The target is a DUF6916 domain-containing protein from Rhodospirillales.

Target sequence: MQRVEYTYFAPFVNSTFTAHHADIDVEMDLIQVAKRNLKRNVHLRENPFTLVFRSALKVILPQGMYRMATTGFEPQMIFITAVGADADGIIYHAVFD

Starting minibinder sequence: QEFYLPGFTMEQLRQLRREIRAYEEDARKGLRELERMLRRRGISGEERANALQIISDIEAHRDHQREVLEAVERRMRELEEEAQ

Every structure and binding call here comes from prediction, and none from measurement.

Would you keep the E19T/E59M mutant or drop it?

Prediction: Drop it; modelled binding suffers badly. In the reference, the best design so far and for now the starting one, E19 lies in the binder's first helix and hydrogen bonds through backbone with Q63 in a target loop. E59, in the second helix, has no steady partner. The mutant cannot be placed reliably on the target. Short, branched threonine favors helices less than glutamate and may disturb the contact with that loop, but E59M could share the blame.

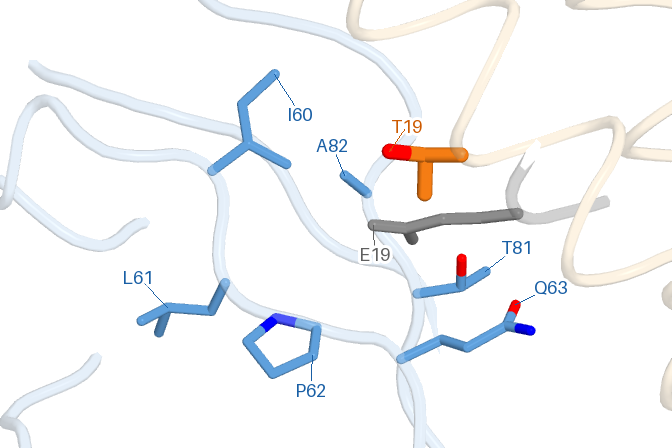
E19T near target I60, P62 and Q63, with the old side chain gray, the new one orange and target residues blue. Throughout, dashed lines are the polar contacts of just the one model drawn; only those that persist from model to model count as bonds in the text.

Could Y4P, F8A and E19R together boost the binder's affinity for the target?

Prediction: No, they likely reduce it sharply. Y4, in the binder's N-terminal loop, forms backbone hydrogen bonds with target strand residues V83 and A85 and rests against G84, A85 and I91. Binder F8 covers target I60, G84 and A85. Proline has no backbone NH to donate, alanine gives up the aromatic ring, and arginine reverses the charge at position 19. Any of these could explain why no dependable complex emerges.

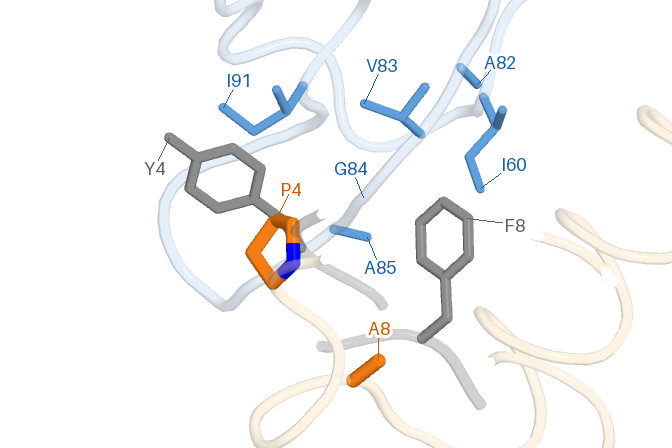
Y4P and F8A beside target I60, V83, G84, A85 and I91.

Would you expect I54L to destabilise the binder–target complex?

Prediction: Yes, the complex is likely destabilised. I54, in the binder's second helix, has no lasting target contact, whereas leucine reaches target M1. Binder Q53 and S56 gain hydrogen bonds to target D97, and binder H61 gains one to the backbone of target V95, but binder Y4 loses target I91. The binder may shift at the expense of its N-terminal loop, though the contacts do not clearly explain the decline.

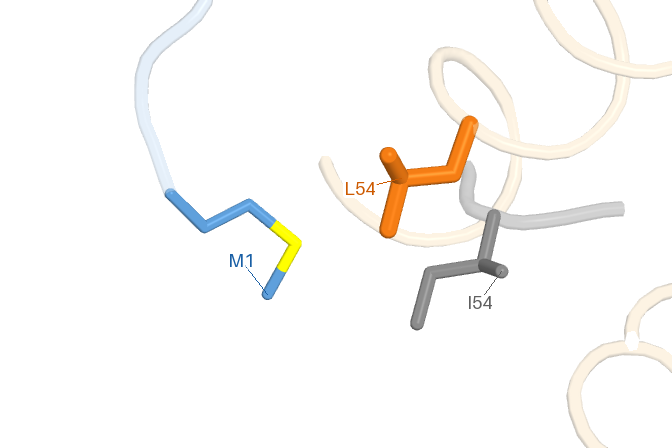
I54L beside target M1.

Is a mutant carrying F3L, Q15K and Q53R one to keep or to drop?

Prediction: Drop it; expected binding falls steeply. In the reference, binder F3 lies against target V83 and H93, Q15 in the first helix meets target I60, and Q53 has no regular partner. The mutant finds no convincing position on the target. Leucine may cover the strands less well than a flat ring, and the added positive charges may be unwelcome, but these effects cannot be separated.

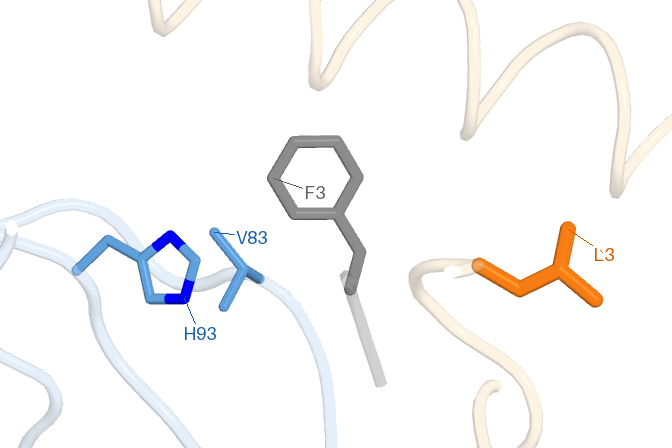
F3L beside target V83 and H93, with the mutant laid onto the reference pose.

Could F8M strengthen the binder's hold on the target?

Prediction: No, it likely weakens binding. The binder's phenylalanine spans from target loop residue I60 to strand residues G84 and A85. Methionine keeps the strand contacts but loses I60, and binder F3 comes away from target V83 and H93. New contacts from binder L16, Y23 and Q53 do not compensate. A broad, rigid ring seems to seat the N-terminal loop better than a flexible chain, even a hydrophobic one.

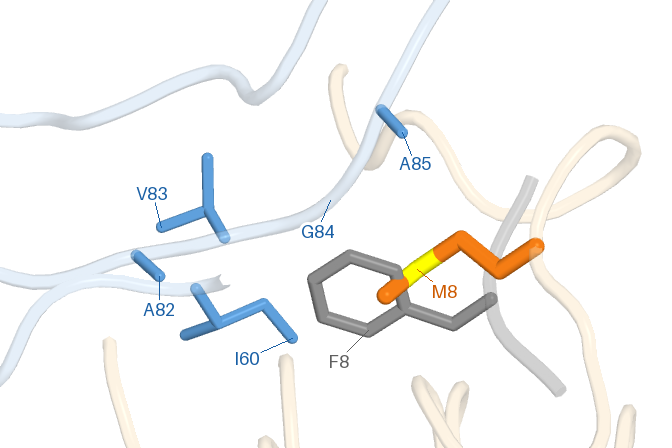
F8M beside target I60, G84 and A85.

Would you expect I54M with A60S to destabilise the complex?

Prediction: No, the complex is likely much more stable. Both positions are in the binder's second helix. A60 simply rests against D97, the target's C-terminal residue, while serine keeps that contact and adds a hydrogen bond. A small hydroxyl suits an acidic partner, making A60S the more obvious explanation. M54, like the isoleucine before it, has no steady target contact, but an indirect contribution remains possible. Both substitutions enter the reference.

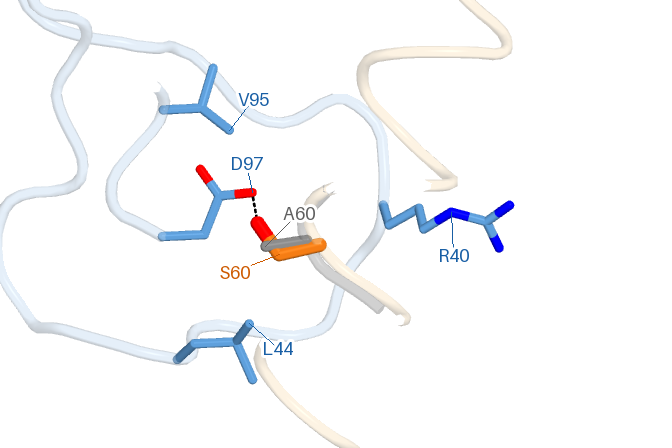
A60S among target R40, L44, V95 and D97.

Would you keep or drop the Q1S/L16P/N50G mutant?

Prediction: Keep it; computed binding improves. Binder positions 1 and 50 make no steady target contact before or after. L16, in the first helix, sits against target A82, which proline only grazes. Meanwhile binder L5 gains target V83, Q15 hydrogen bonds to the backbone of target I60, and E19 settles against target P62. Proline usually disrupts helices, but here it may reshape one so that its neighbors fit better. No substitution is isolated, and all three join the reference.

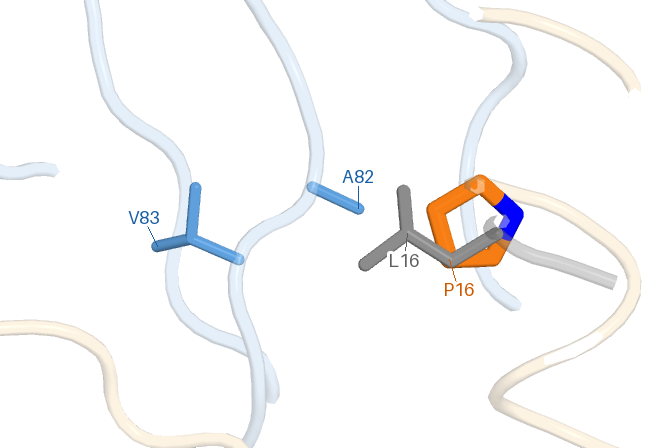
L16P beside target A82 and V83.

Could F3M, Q15L and I20P boost affinity for the target?

Prediction: No, they likely cut it severely. The mutant has no trustworthy bound structure. Methionine replaces the binder ring that lies on target V83 and H93, and leucine cannot make the side-chain hydrogen bond from binder Q15 to the backbone of target I60. Binder I20 only brushes target Q63 and T81, but another proline so near P16 may distort the first helix too far. Each is a plausible cause.

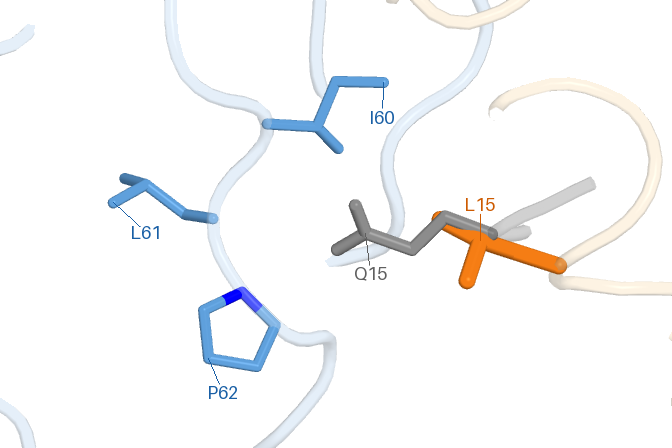
Q15L beside target I60, L61 and P62, with the mutant overlaid on the reference pose.

Would you expect Y4N with L5F to destabilise the complex?

Prediction: Yes, the complex is likely less stable. Asparagine at binder position 4 retains the backbone hydrogen bond with target A85, but loses the one with V83 and the tyrosine's packing on V83, G84, A85 and I91. Binder F5 keeps the leucine's contact with target V83 and adds G84, while binder P6 gains target A85. However, binder F8 loses target G84, and a salt bridge from binder E67 to target R36 disappears. Extra bulk at position 5 apparently cannot replace the ring at position 4.

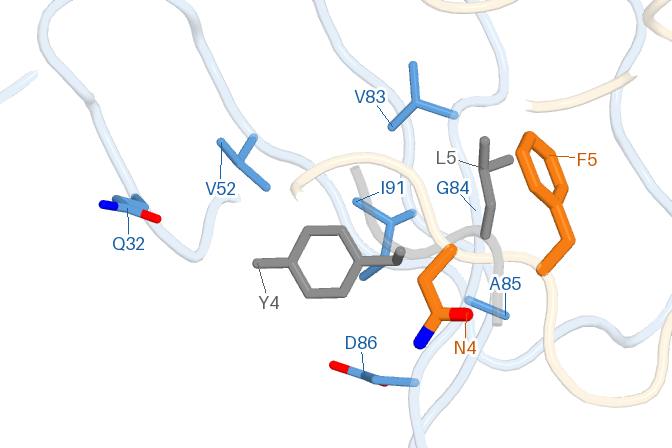
Y4N and L5F beside target V83, G84, A85 and I91.

Should the E67N mutant be kept or dropped?

Prediction: Drop it; modelled binding suffers greatly. E67, in the binder's second helix, forms the salt bridge with R36 in a target loop. Asparagine is shorter and neutral, and holds no steady target contact. Losing the charge pair is the simplest explanation, although asparagine's poorer fit within a helix may also matter.

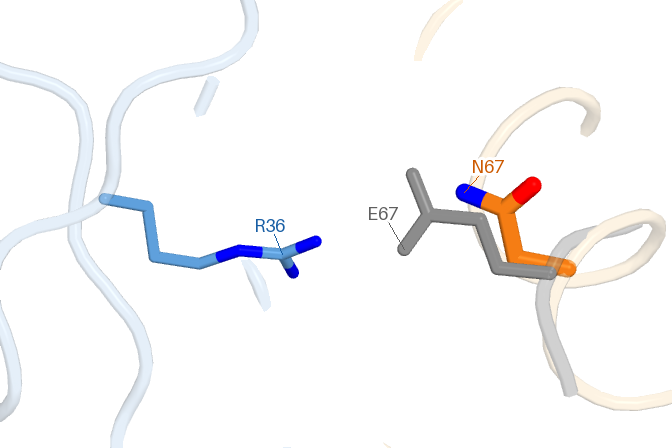
E67N beside target R36.

Could Y4D raise the binder's affinity for the target?

Prediction: No, it likely lowers it drastically. This substitution alone leaves the binder without a credible placement. Aspartate could in principle make the same backbone bonds as tyrosine, but it puts a short, charged side chain over the nonpolar patch of target V83, G84, A85 and I91, close to acidic D86. The result suggests that the backbone pairing needs support from side-chain packing.

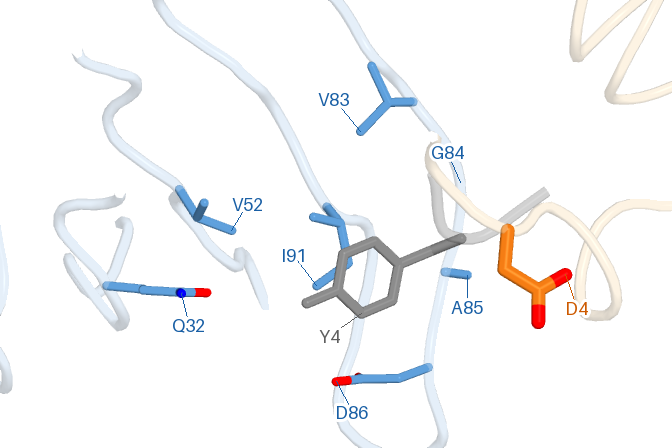
Y4D near target V83, A85, D86 and I91, with the mutant superimposed on the reference pose.

Would you expect Q65T to destabilise the binder–target complex?

Prediction: No, the complex is likely stabilised. Q65, in the binder's second helix, hydrogen bonds to target Q63 and T81, whereas threonine only lightly touches those residues and target F79. Also lost are binder E19's backbone hydrogen bond to target Q63, binder H64's hydrogen bond to target H93, and binder E67's salt bridge with target R36. The contacts do not explain the gain, though a smaller side chain may relieve crowding. The salt bridge therefore seems dispensable in this setting. Q65T is carried into the reference.

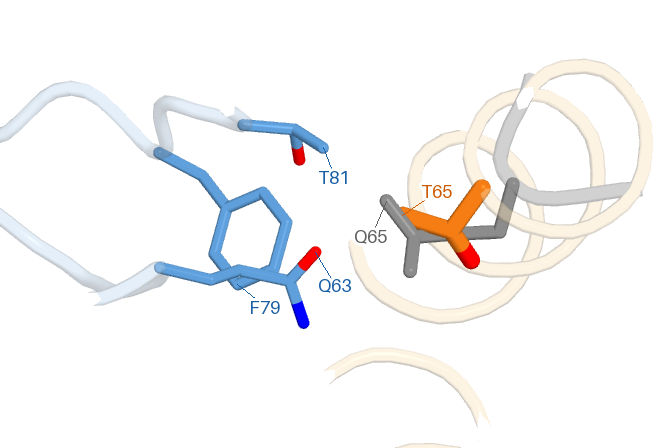
Q65T beside target Q63, F79 and T81.

Would you keep the Y4D/Y23H/S60W mutant or drop it?

Prediction: Drop it; expected binding is far weaker. No reliable complex is found, as with Y4D alone in the previous reference. In addition, histidine offers target F79 a smaller, more polar ring than binder Y23 does, and tryptophan replaces the compact binder serine that hydrogen bonds to target D97. Since Y4D could account for the whole loss, little is learned about the other substitutions.

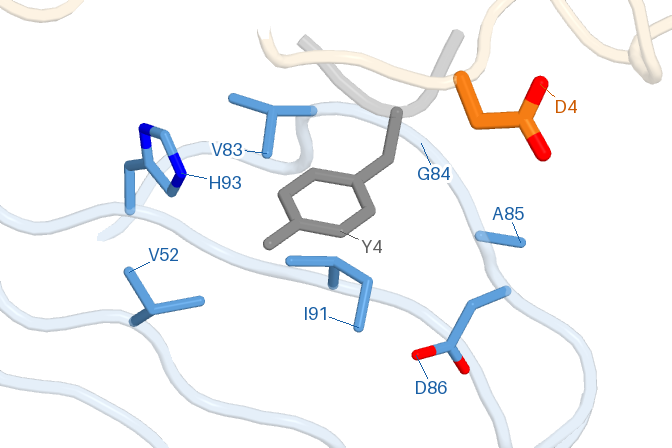
Y4D near target V83, A85, D86 and I91, with the mutant placed in the reference pose.

Could Y4N, Q15R and H61N together boost affinity?

Prediction: No, they likely reduce it heavily. The mutant lacks a well-defined binding position. It removes the binder's Y4 ring from the target strand, swaps the glutamine at target I60 for a long, charged arginine, and takes away the second-helix histidine that rests on target F79. Y4N also appeared in an earlier weakened mutant, but with three contact points altered, it cannot be singled out.

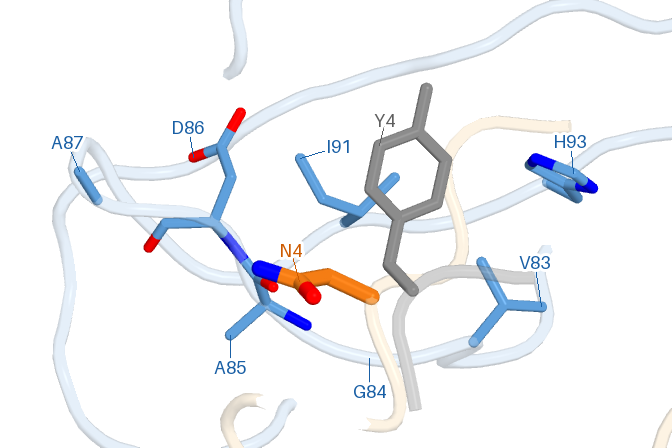
Y4N near target V83, G84, A85 and I91, with the mutant laid onto the reference pose.

Would you expect Q12M with S60W to destabilise the complex?

Prediction: Yes, the complex is likely strongly destabilised. In the reference, Q12 in the binder's first helix leans on target I60, and binder S60 hydrogen bonds to target D97. The mutant cannot be positioned with any certainty. Methionine seems a reasonable partner for isoleucine, so suspicion falls on tryptophan, which may be too bulky where alanine and serine both fit. S60W is never tested alone, however.

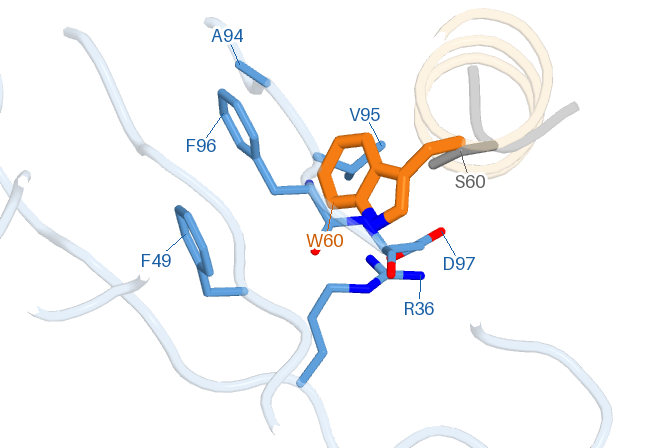
S60W among target R36, V95, F96 and D97, with the mutant overlaid on the reference pose.

Is the Q15R/H61N mutant one to keep or to drop?

Prediction: Drop it; computed binding suffers badly, even with Y4 intact. Binder R15 preserves the hydrogen bond to the backbone of target I60 but no longer packs against that residue, while binder N61 still meets target F79. Binder Q53 gains a hydrogen bond to target R3, and binder D57 a salt bridge with target R45. Yet binder Y4 loses its packing on target A85, and binder L5 and V68 lose target V83. The new polar contacts seem a poor trade for this nonpolar packing, though neither substitution is isolated.

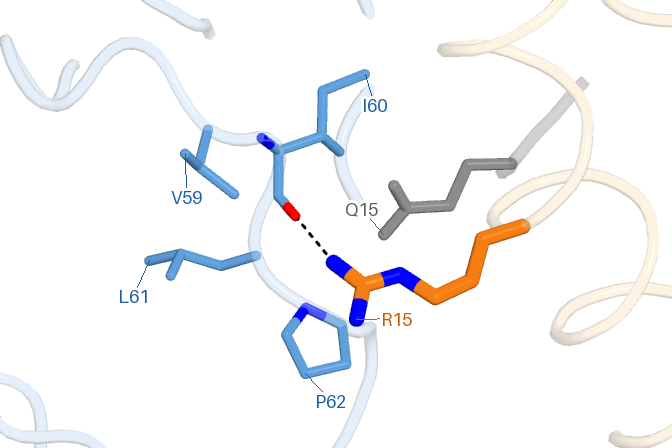
Q15R beside target V59, I60, L61 and P62.

The best design overall is the reference reached with Q65T, carrying Q1S, L16P, N50G, I54M, A60S and Q65T. It is predicted to bind far better than the starting design, with a confidently modelled interface.

Final sequence: SEFYLPGFTMEQLRQPRREIRAYEEDARKGLRELERMLRRRGISGEERAGALQMISDIESHRDHTREVLEAVERRMRELEEEAQ

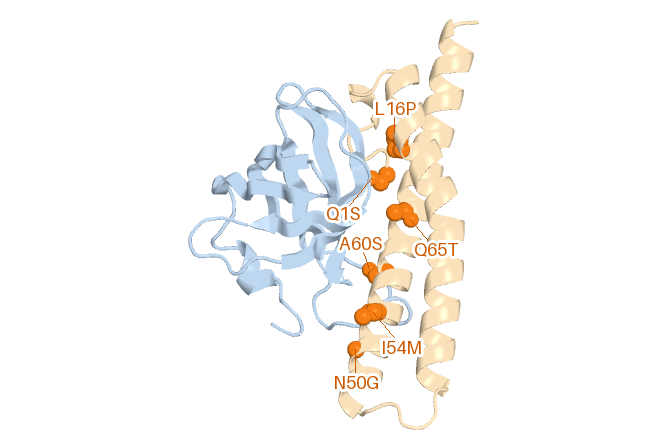
The final complex, with the target pale blue, the binder pale orange and side chains that differ from the start as orange spheres.

The predictions favor a binder whose N-terminal loop pairs its backbone, through positions 4 and 5, with target V83 and A85, and covers the surrounding surface with aromatic rings. Binder F3 lies on target V83 and H93, Y4 on the V83–A85 stretch and I91, and F8 on I60, G84, A85 and I90. The evidence is most direct for Y4 and F8.

Along the helices, the favored design sets binder Q12, Q15 and E19 against the target's I60–Q63 loop, with Q15 both packing and hydrogen bonding. Binder Y23 and H61 meet target F79, H64 covers target H93 and V95, and V68 meets target V83. A small hydroxyl at binder position 60 suits target D97, threonine is preferred to glutamine at 65, and glutamate to asparagine at 67.

The predictions argue against small or charged residues at binder position 4, methionine at 8, leucine at 54 and probably bulk at 60. They also discourage gaining polar contacts elsewhere at the cost of packing along the target's V83–A85 strand.